# Fitting a helical minibinder to the loops of MltG

The site on the endolytic transglycosylase MltG from Peribacillus faecalis posed a problem of mixed chemistry. It consisted largely of loops, where lysines and hydrophobic side chains lay close to acidic residues on neighbouring helices. The 93-residue minibinder had to match this uneven surface from a helical framework. All structures and binding effects described here came from a prediction model, and none from an experiment.

Target sequence: MGYELVEKESTNKEAINQETTPKKEETQTITPSESETYQFQIPTGMGSDDISRLLFENNIIEDADQFEIYLKDHDLAKKIQIGTYQLHKGMTFEEISDTITK

Starting binder sequence: NFMSSAEIVMFATQYIAENIALQIRNLLRELKDEGYFDEDELRADIREIAEDNLENARHLAPERQARIRRRVDVFVAEQIPDAIAELRRALYQ

The predicted pose of the binder on its target:
């Protein structure tokens, strides 16, 4: 459970830096880089190589091979769970793997 | 409307089996990269994968957990020889 049920429009805030005080009362829960989420799906049949490649292609990580190495070194590839996850740019390999593994 | 007990067991079994298959695929990729494997160790690793995934059913009533386990055990018994054959083809063929 532990969900942030509030979805953020990822594009609205990057427009201009402006404080714009658009925070008006609606709870501005954002640090900009961490509040933008990207829905990442792991369907049946998607191996760790596919996951690493997709994370790289979606600019969540900068090196797919290094993420695969991280998963192997920590024995995490065999703990990856099928599901839908919220990820963002700037997550560390540890944060990503904690999200997608049991 | 509510899901039937049979639907709950079927859905949970499917989710668990799909995760087991995904995780076996990842394990086999790593073993192919290593260039060798031990059959008894592979069997133990696959059984560990299955046990870990059966924890996804811990919230269900014990009778449902038992039904899911029986179905998963059958699935795992089928997966093990296929995994061994795949590694043998990749490494020793």
């Amino acid at each position: 459970m532990g969900y942030e049920l509030v979805e953020k429009e990822s594009t609205n805030k990057e427009a201009i830096n402006q404080e714009t005080t658009p925070k008006k009362e609606e709870t501005q829960t954002i640090t900009p880089s961490e509040s933008e989420t990207y829905q990442f799906q792991i369907p049946t049949g998607m191996g760790s190589d596919d996951i690493s490649r997709l994370l790289f292609e979606n600019n969540i990580i900068e090196d797919a091979d290094q993420f695969e190495i991280y998963l192997k070194d920590h024995d995490l590839a065999k703990k990856i769970q099928i599901g839908t996850y919220q990820l963002h740019k700037g997550m560390t390999f540890e944060e990503i793997s904690d999200t997608i593994t049991k | 409307n509510f899901m039937s007990s049979a639907e709950i067991v079927m859905f949970a079994t499917q989710y668990i089996a799909e995760n087991i298959a995904l995780q076996i695929r990842n394990l086999l990729r790593e073993l192919k990269d290593e260039g060798y494997f031990d059959e008894d160790e592979l069997r133990a690793d696959i059984r560990e994968i299955a046990e870990d995934n059966l924890e996804n059913a811990r919230h269900l009533a014990p009778e449902r957990q038992a039904r899911i386990r029986r179905r998963v055990d059958v699935f795992v018994a089928e997966q093990i020889p296929d995994a061994i054959a795949e590694l043998r083809r990749a490494l020793y063929q």

Binder helix 1 ran along the target's 44–50 and 77–82 segments, while helix 2 met target Lys78, Lys79, Gln81 and Lys102. Each variant was made from the current lead, initially the starting design, and all substitutions refer to the binder.

## Q23E

Predicted binding of the Q23E variant was far weaker than that of the starting design. Gln23, on helix 1, had rested against target Lys78 and Lys79 and hydrogen-bonded to the backbone of Ile80. With glutamate, no reliable complex emerged. A carboxylate cannot donate a hydrogen bond, and the nearby lysines apparently did not make up for that.

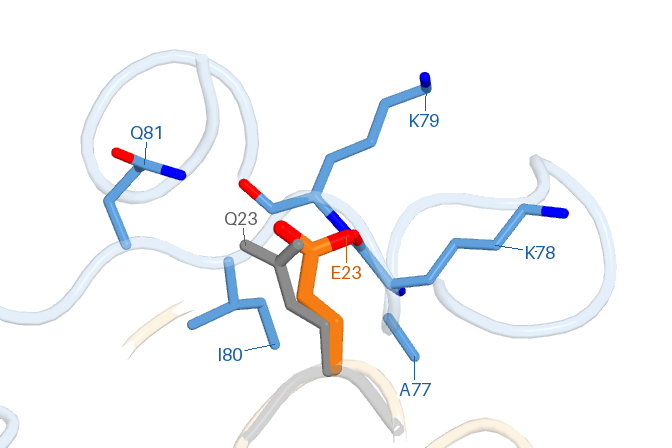
Q23E overlaid on the earlier pose near target Lys78, Lys79 and Ile80, with the old side chain gray, the new one orange and target residues blue. Here and below, any dashes link polar atoms that lie close in one sampled model; the description keeps to bonds found in a majority of the models.

## L22M+Y36E

The L22M+Y36E variant was predicted to bind much more tightly and became the current lead. In helix 1, Leu22 had touched target Gly45, Met46 and Ile80. Met22 gave up Gly45 but reached Gln81 and Ile82, plausibly because its flexible, unbranched chain fitted this hydrophobic patch better. Loop position 36 made no lasting contact before or after. Binder Glu34 also gained a salt bridge to target Lys72, while binder Asp52 lost its backbone hydrogen bond to Lys102. The two substitutions' contributions could not be separated.

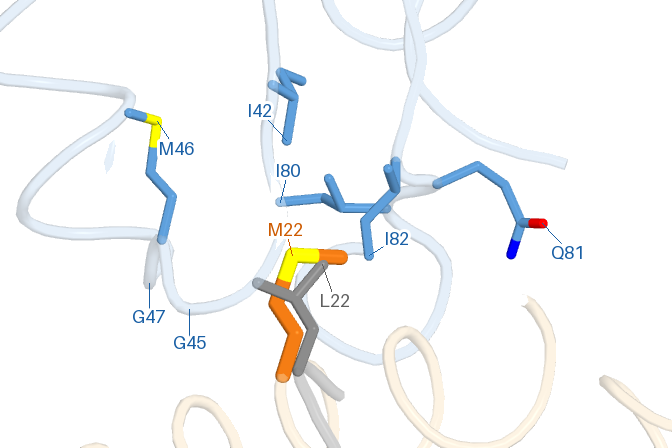
L22M among target Met46, Ile80, Gln81 and Ile82.

## E18D

Modelled binding of E18D was judged better, and it was carried forward. Both acids lay against target Thr44 from helix 1, and binder Glu34 lost its salt bridge to Lys72. The shorter side chain may have sat more comfortably beside the threonine, but the contacts did not explain the gain.

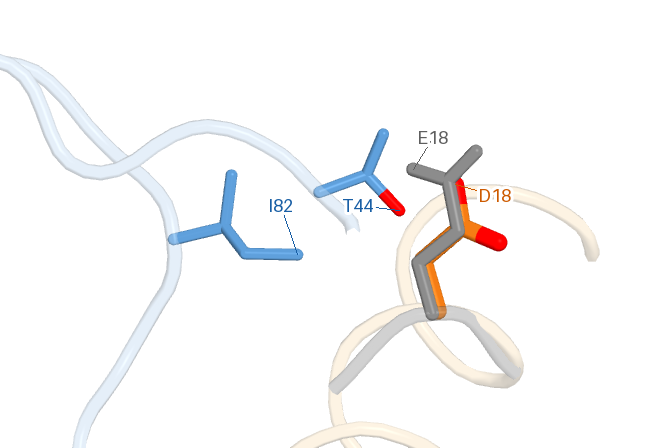
E18D beside target Thr44 and Ile82.

## D45E

D45E made no appreciable difference to predicted complex formation and was not kept. Either acid at this helix 2 position only grazed target Lys78.

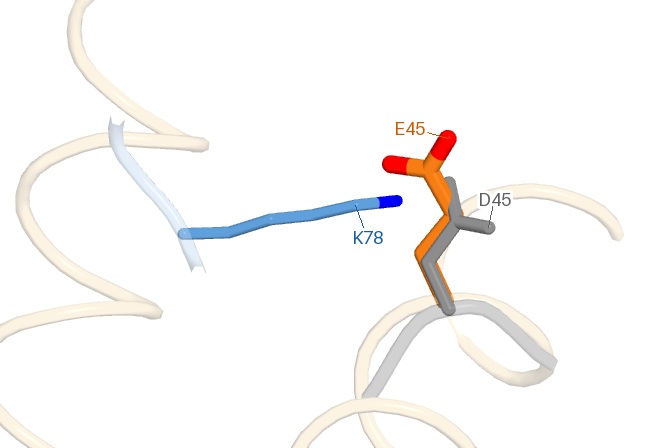
D45E near target Lys78.

## N19S+E34Q

Computed binding of N19S+E34Q fell far below that of the current lead, and no dependable pose was found. Asn19, on helix 1, had lain against target Gln81 and Ile82 and hydrogen-bonded to the Ile82 backbone, whereas binder Glu34 had only brushed Lys72. Serine's shorter reach was therefore the likelier cause, though it was not tested alone.

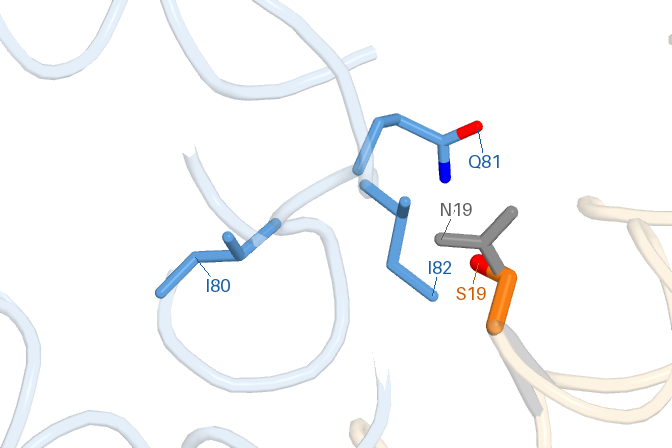
N19S overlaid on the earlier pose by target Ile80, Gln81 and Ile82.

## Q23Y+D45S

Q23Y+D45S was expected to bind far more weakly, and its placement was uncertain. Binder Asp45 had contributed little contact, so suspicion fell on Tyr23, a bulky ring replacing the amide that had bonded to the target Ile80 backbone.

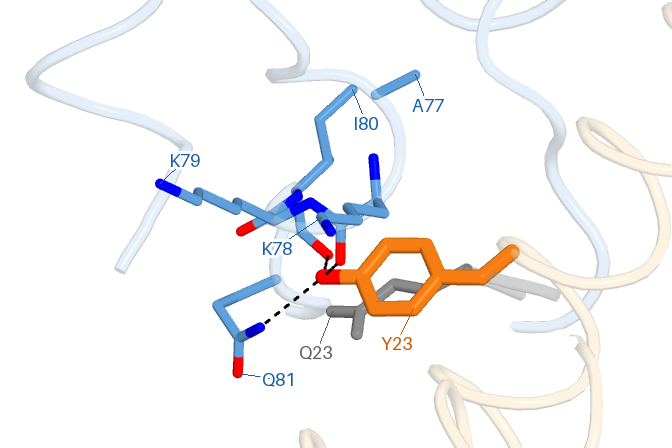
Q23Y by target Lys78, Lys79 and Ile80.

## R25I

The model judged R25I a worse binder. Arg25, on helix 1, had hydrogen-bonded to the target Gly45 backbone, touched Gly47 and formed a salt bridge with Asp50. Ile25 merely touched Gly45, although binder Met22 gained contact with target Ile42. A branched hydrocarbon probably suited this polar edge poorly.

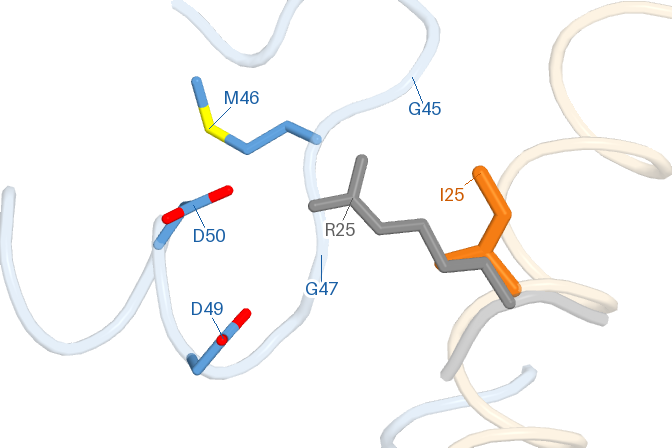
R25I near target Gly45, Gly47 and Asp50.

## D18E+R29D

The predicted consequence of D18E+R29D was a large loss of binding. Glu18 still touched target Thr44. Arg29, on helix 1, had formed salt bridges with target Asp49 and Glu68, but Asp29 held no lasting contact and was probably repelled by them. The binder shifted, its Arg25 losing target Asp50 and its Asn26 losing contact with Ser48, despite new contacts at Ile42, Lys72 and Lys78. Undoing E18D likely added to the cost.

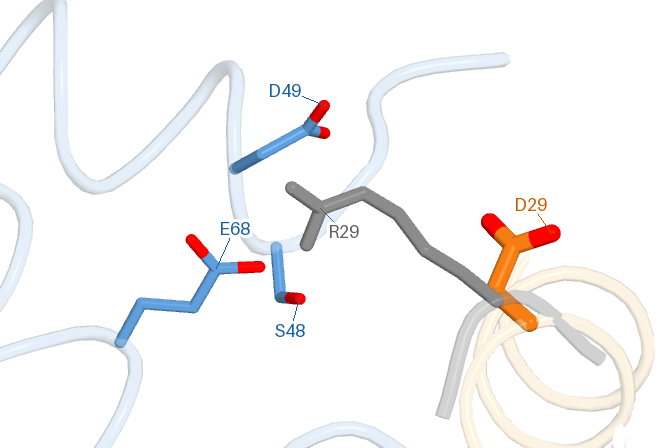
R29D facing target Ser48, Asp49 and Glu68.

## F11V+D18E

Predicted binding of F11V+D18E was weaker than that of the current lead. Neither residue at helix 1 position 11 consistently touched the target, and Glu18 stayed against target Thr44 as the pose moved. The result agreed with the earlier preference for Asp18, leaving the role of Val11 unresolved.

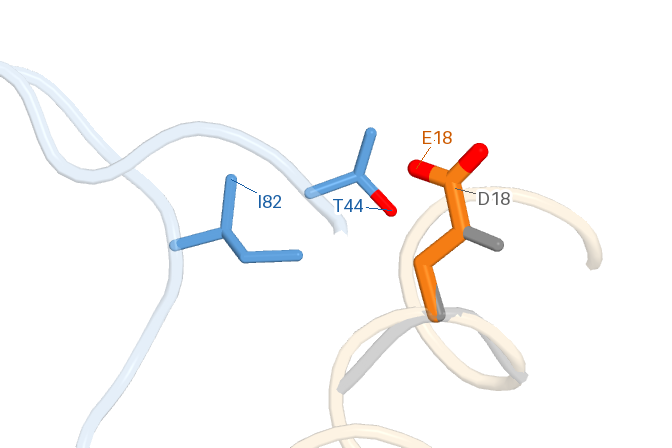
D18E beside target Thr44 and Ile82.

## R25Q+I49M

R25Q+I49M and the current lead were predicted to bind about equally, so the lead stood. Gln25 lost all of the arginine's contacts, while Met49 on helix 2 lay against target Lys78 as isoleucine had. The pose shifted, and binder Glu34 regained its Lys72 salt bridge. Arg25 thus seemed replaceable here, whether because glutamine remained polar or because other changes compensated.

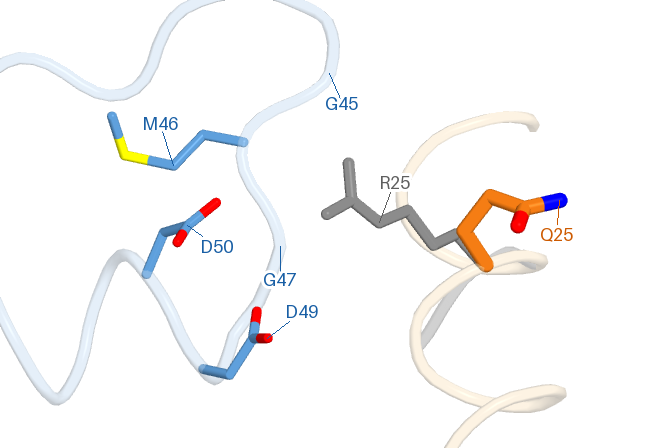
R25Q near target Gly45, Gly47 and Asp50.

## N19D+E48M

Modelled binding of N19D+E48M was judged much worse, with no trustworthy pose. Binder Glu48, on helix 2, had scarcely reached target Lys78. Asp19 kept asparagine's shape but lacked its hydrogen-bond donor, which suggested that the target Ile82 backbone needed the amide.

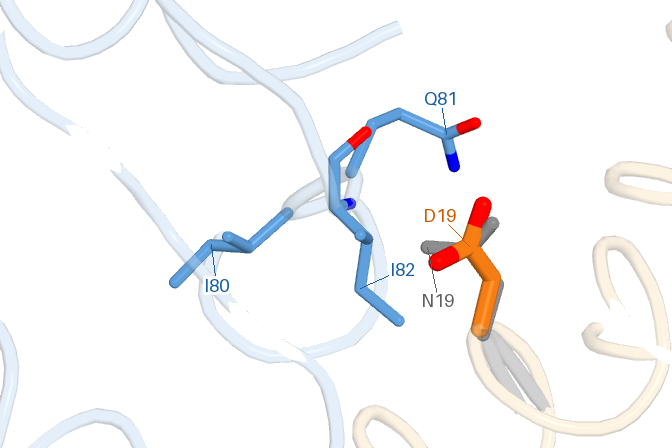
N19D overlaid on the earlier pose by target Gln81 and Ile82.

## D18F+D45Q

D18F+D45Q brought a steep drop in predicted binding and left the complex poorly defined. Binder Asp45 had been marginal to the interface, so a large aromatic ring replacing the small acid beside target Thr44 was the more plausible cause.

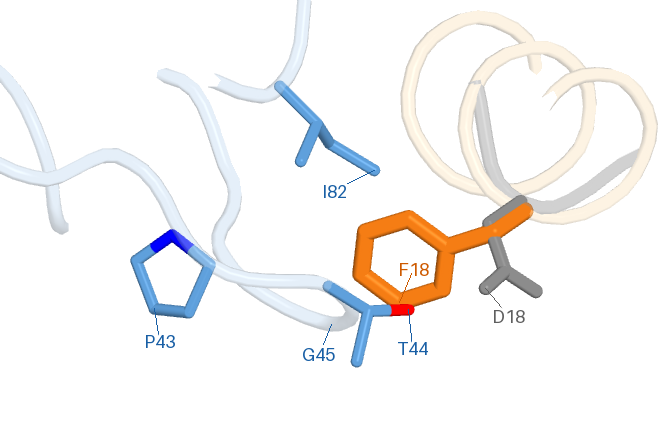
D18F overlaid on the earlier pose near target Pro43, Thr44 and Gly45.

## N19T+M22I

Computed binding of N19T+M22I was far weaker, and the model could not place the binder reliably. Both new side chains branch close to the backbone. Threonine may have missed the target Ile82 backbone bond, and isoleucine may have lacked methionine's reach across target Met46, Ile80 and Ile82. Either could have been responsible.

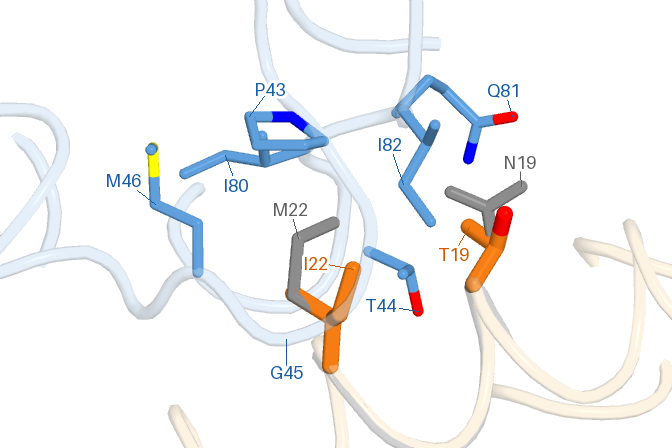
N19T+M22I overlaid on the earlier pose among target Met46, Ile80, Gln81 and Ile82.

## E48L

E48L was expected to bind about as well as the current lead and was not adopted. Leucine lost the glutamate's faint contact with target Lys78, apparently at little cost. This tolerance also pointed toward Asp19 as the cause of the N19D+E48M result.

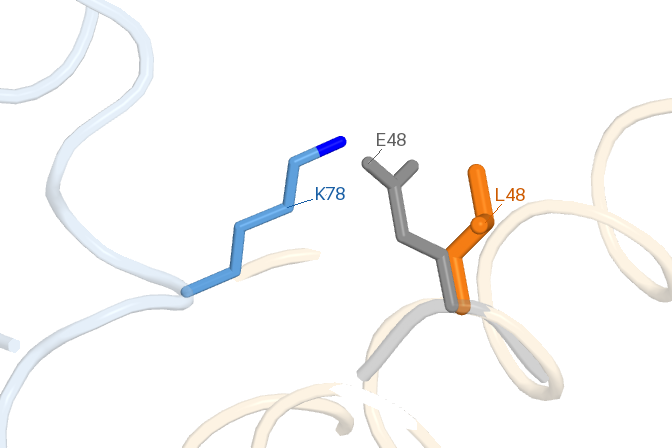
E48L near target Lys78.

## Y15L+D45E

The model rated the binding of Y15L+D45E as worse. Leu15, on helix 1, still touched target Ile82 but lacked the tyrosine hydroxyl, and the hydrogen bond to that residue's backbone disappeared. Binder Glu45 formed a salt bridge with target Lys78. Because D45E alone had been roughly neutral, the loss probably came from Y15L.

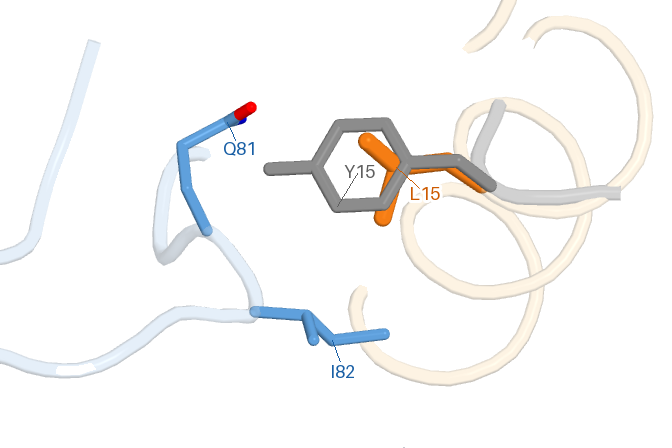
Y15L beside target Gln81 and Ile82.

## Q23N+E34D

The predicted consequence of Q23N+E34D was a gain in binding, making it the current lead. As the pose shifted, Asn23 gave up contact with target Lys79 but hydrogen-bonded to the backbones of both Lys78 and Ile80. Binder Asp34 formed a salt bridge with target Lys72, which glutamate had only grazed. Each shorter side chain kept its functional group, and either could have helped.

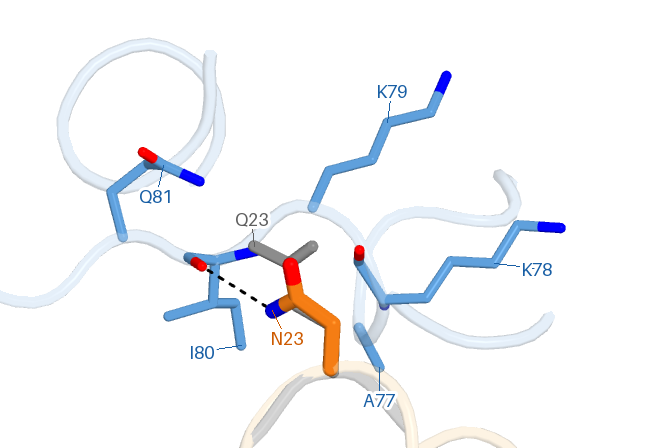
Q23N by target Lys78, Lys79 and Ile80, with the old binder overlaid on the new pose.

## M22Y+N23Y

Predicted binding of M22Y+N23Y was far weaker than that of the current lead, and no credible pose remained. Adjacent rings probably crowded the space by target Met46 and Ile80 while removing the amide that had bonded to the Lys78 and Ile80 backbones.

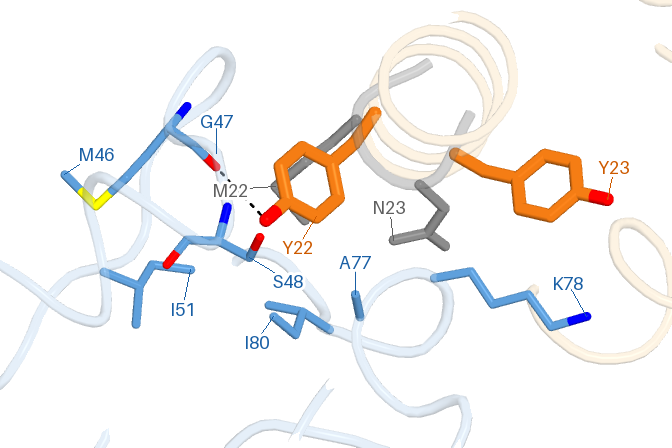
M22Y+N23Y near target Met46, Lys78 and Ile80.

## What the predictions favored

The best design carried E18D+L22M+Q23N+E34D+Y36E. It had a confidently modelled interface and was predicted to bind far better than the start.

Final binder sequence: NFMSSAEIVMFATQYIADNIAMNIRNLLRELKDDGEFDEDELRADIREIAEDNLENARHLAPERQARIRRRVDVFVAEQIPDAIAELRRALYQ

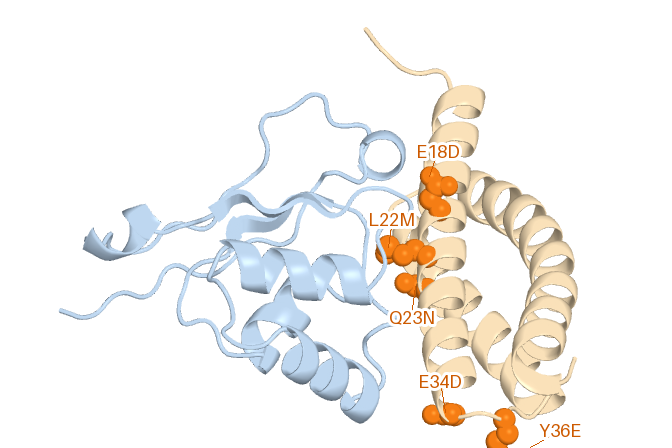
The final complex, with the target pale blue, the binder pale orange and side chains that differ from the start as orange spheres.

Above all, the predictions favored helix 1 side chains that hydrogen-bonded to the target's loop backbone. Binder Tyr15 and Asn19 bonded to Ile82, Asn23 to Lys78 and Ile80, and Asn26, which was never varied, to Ser48 and Ala77. Among them, flexible Met22 covered target Met46, Ile80 and Ile82, and short Asp18 hydrogen-bonded to target Thr44.

Complementary charges lay alongside, with binder Arg29 meeting target Asp49 and Glu68, and binder Asp34 meeting Lys72. On helix 2, Asn53 and Asn56 bonded to target Gln81, while positions 45 and 48 tolerated the single substitutions tried.

The predictions argued against glutamate at binder position 23 and isoleucine at 25. On the less direct evidence of paired substitutions, they also disfavored replacing Tyr15 or Asn19, placing an acid at 29, and introducing aromatic rings at 18, 22 or 23.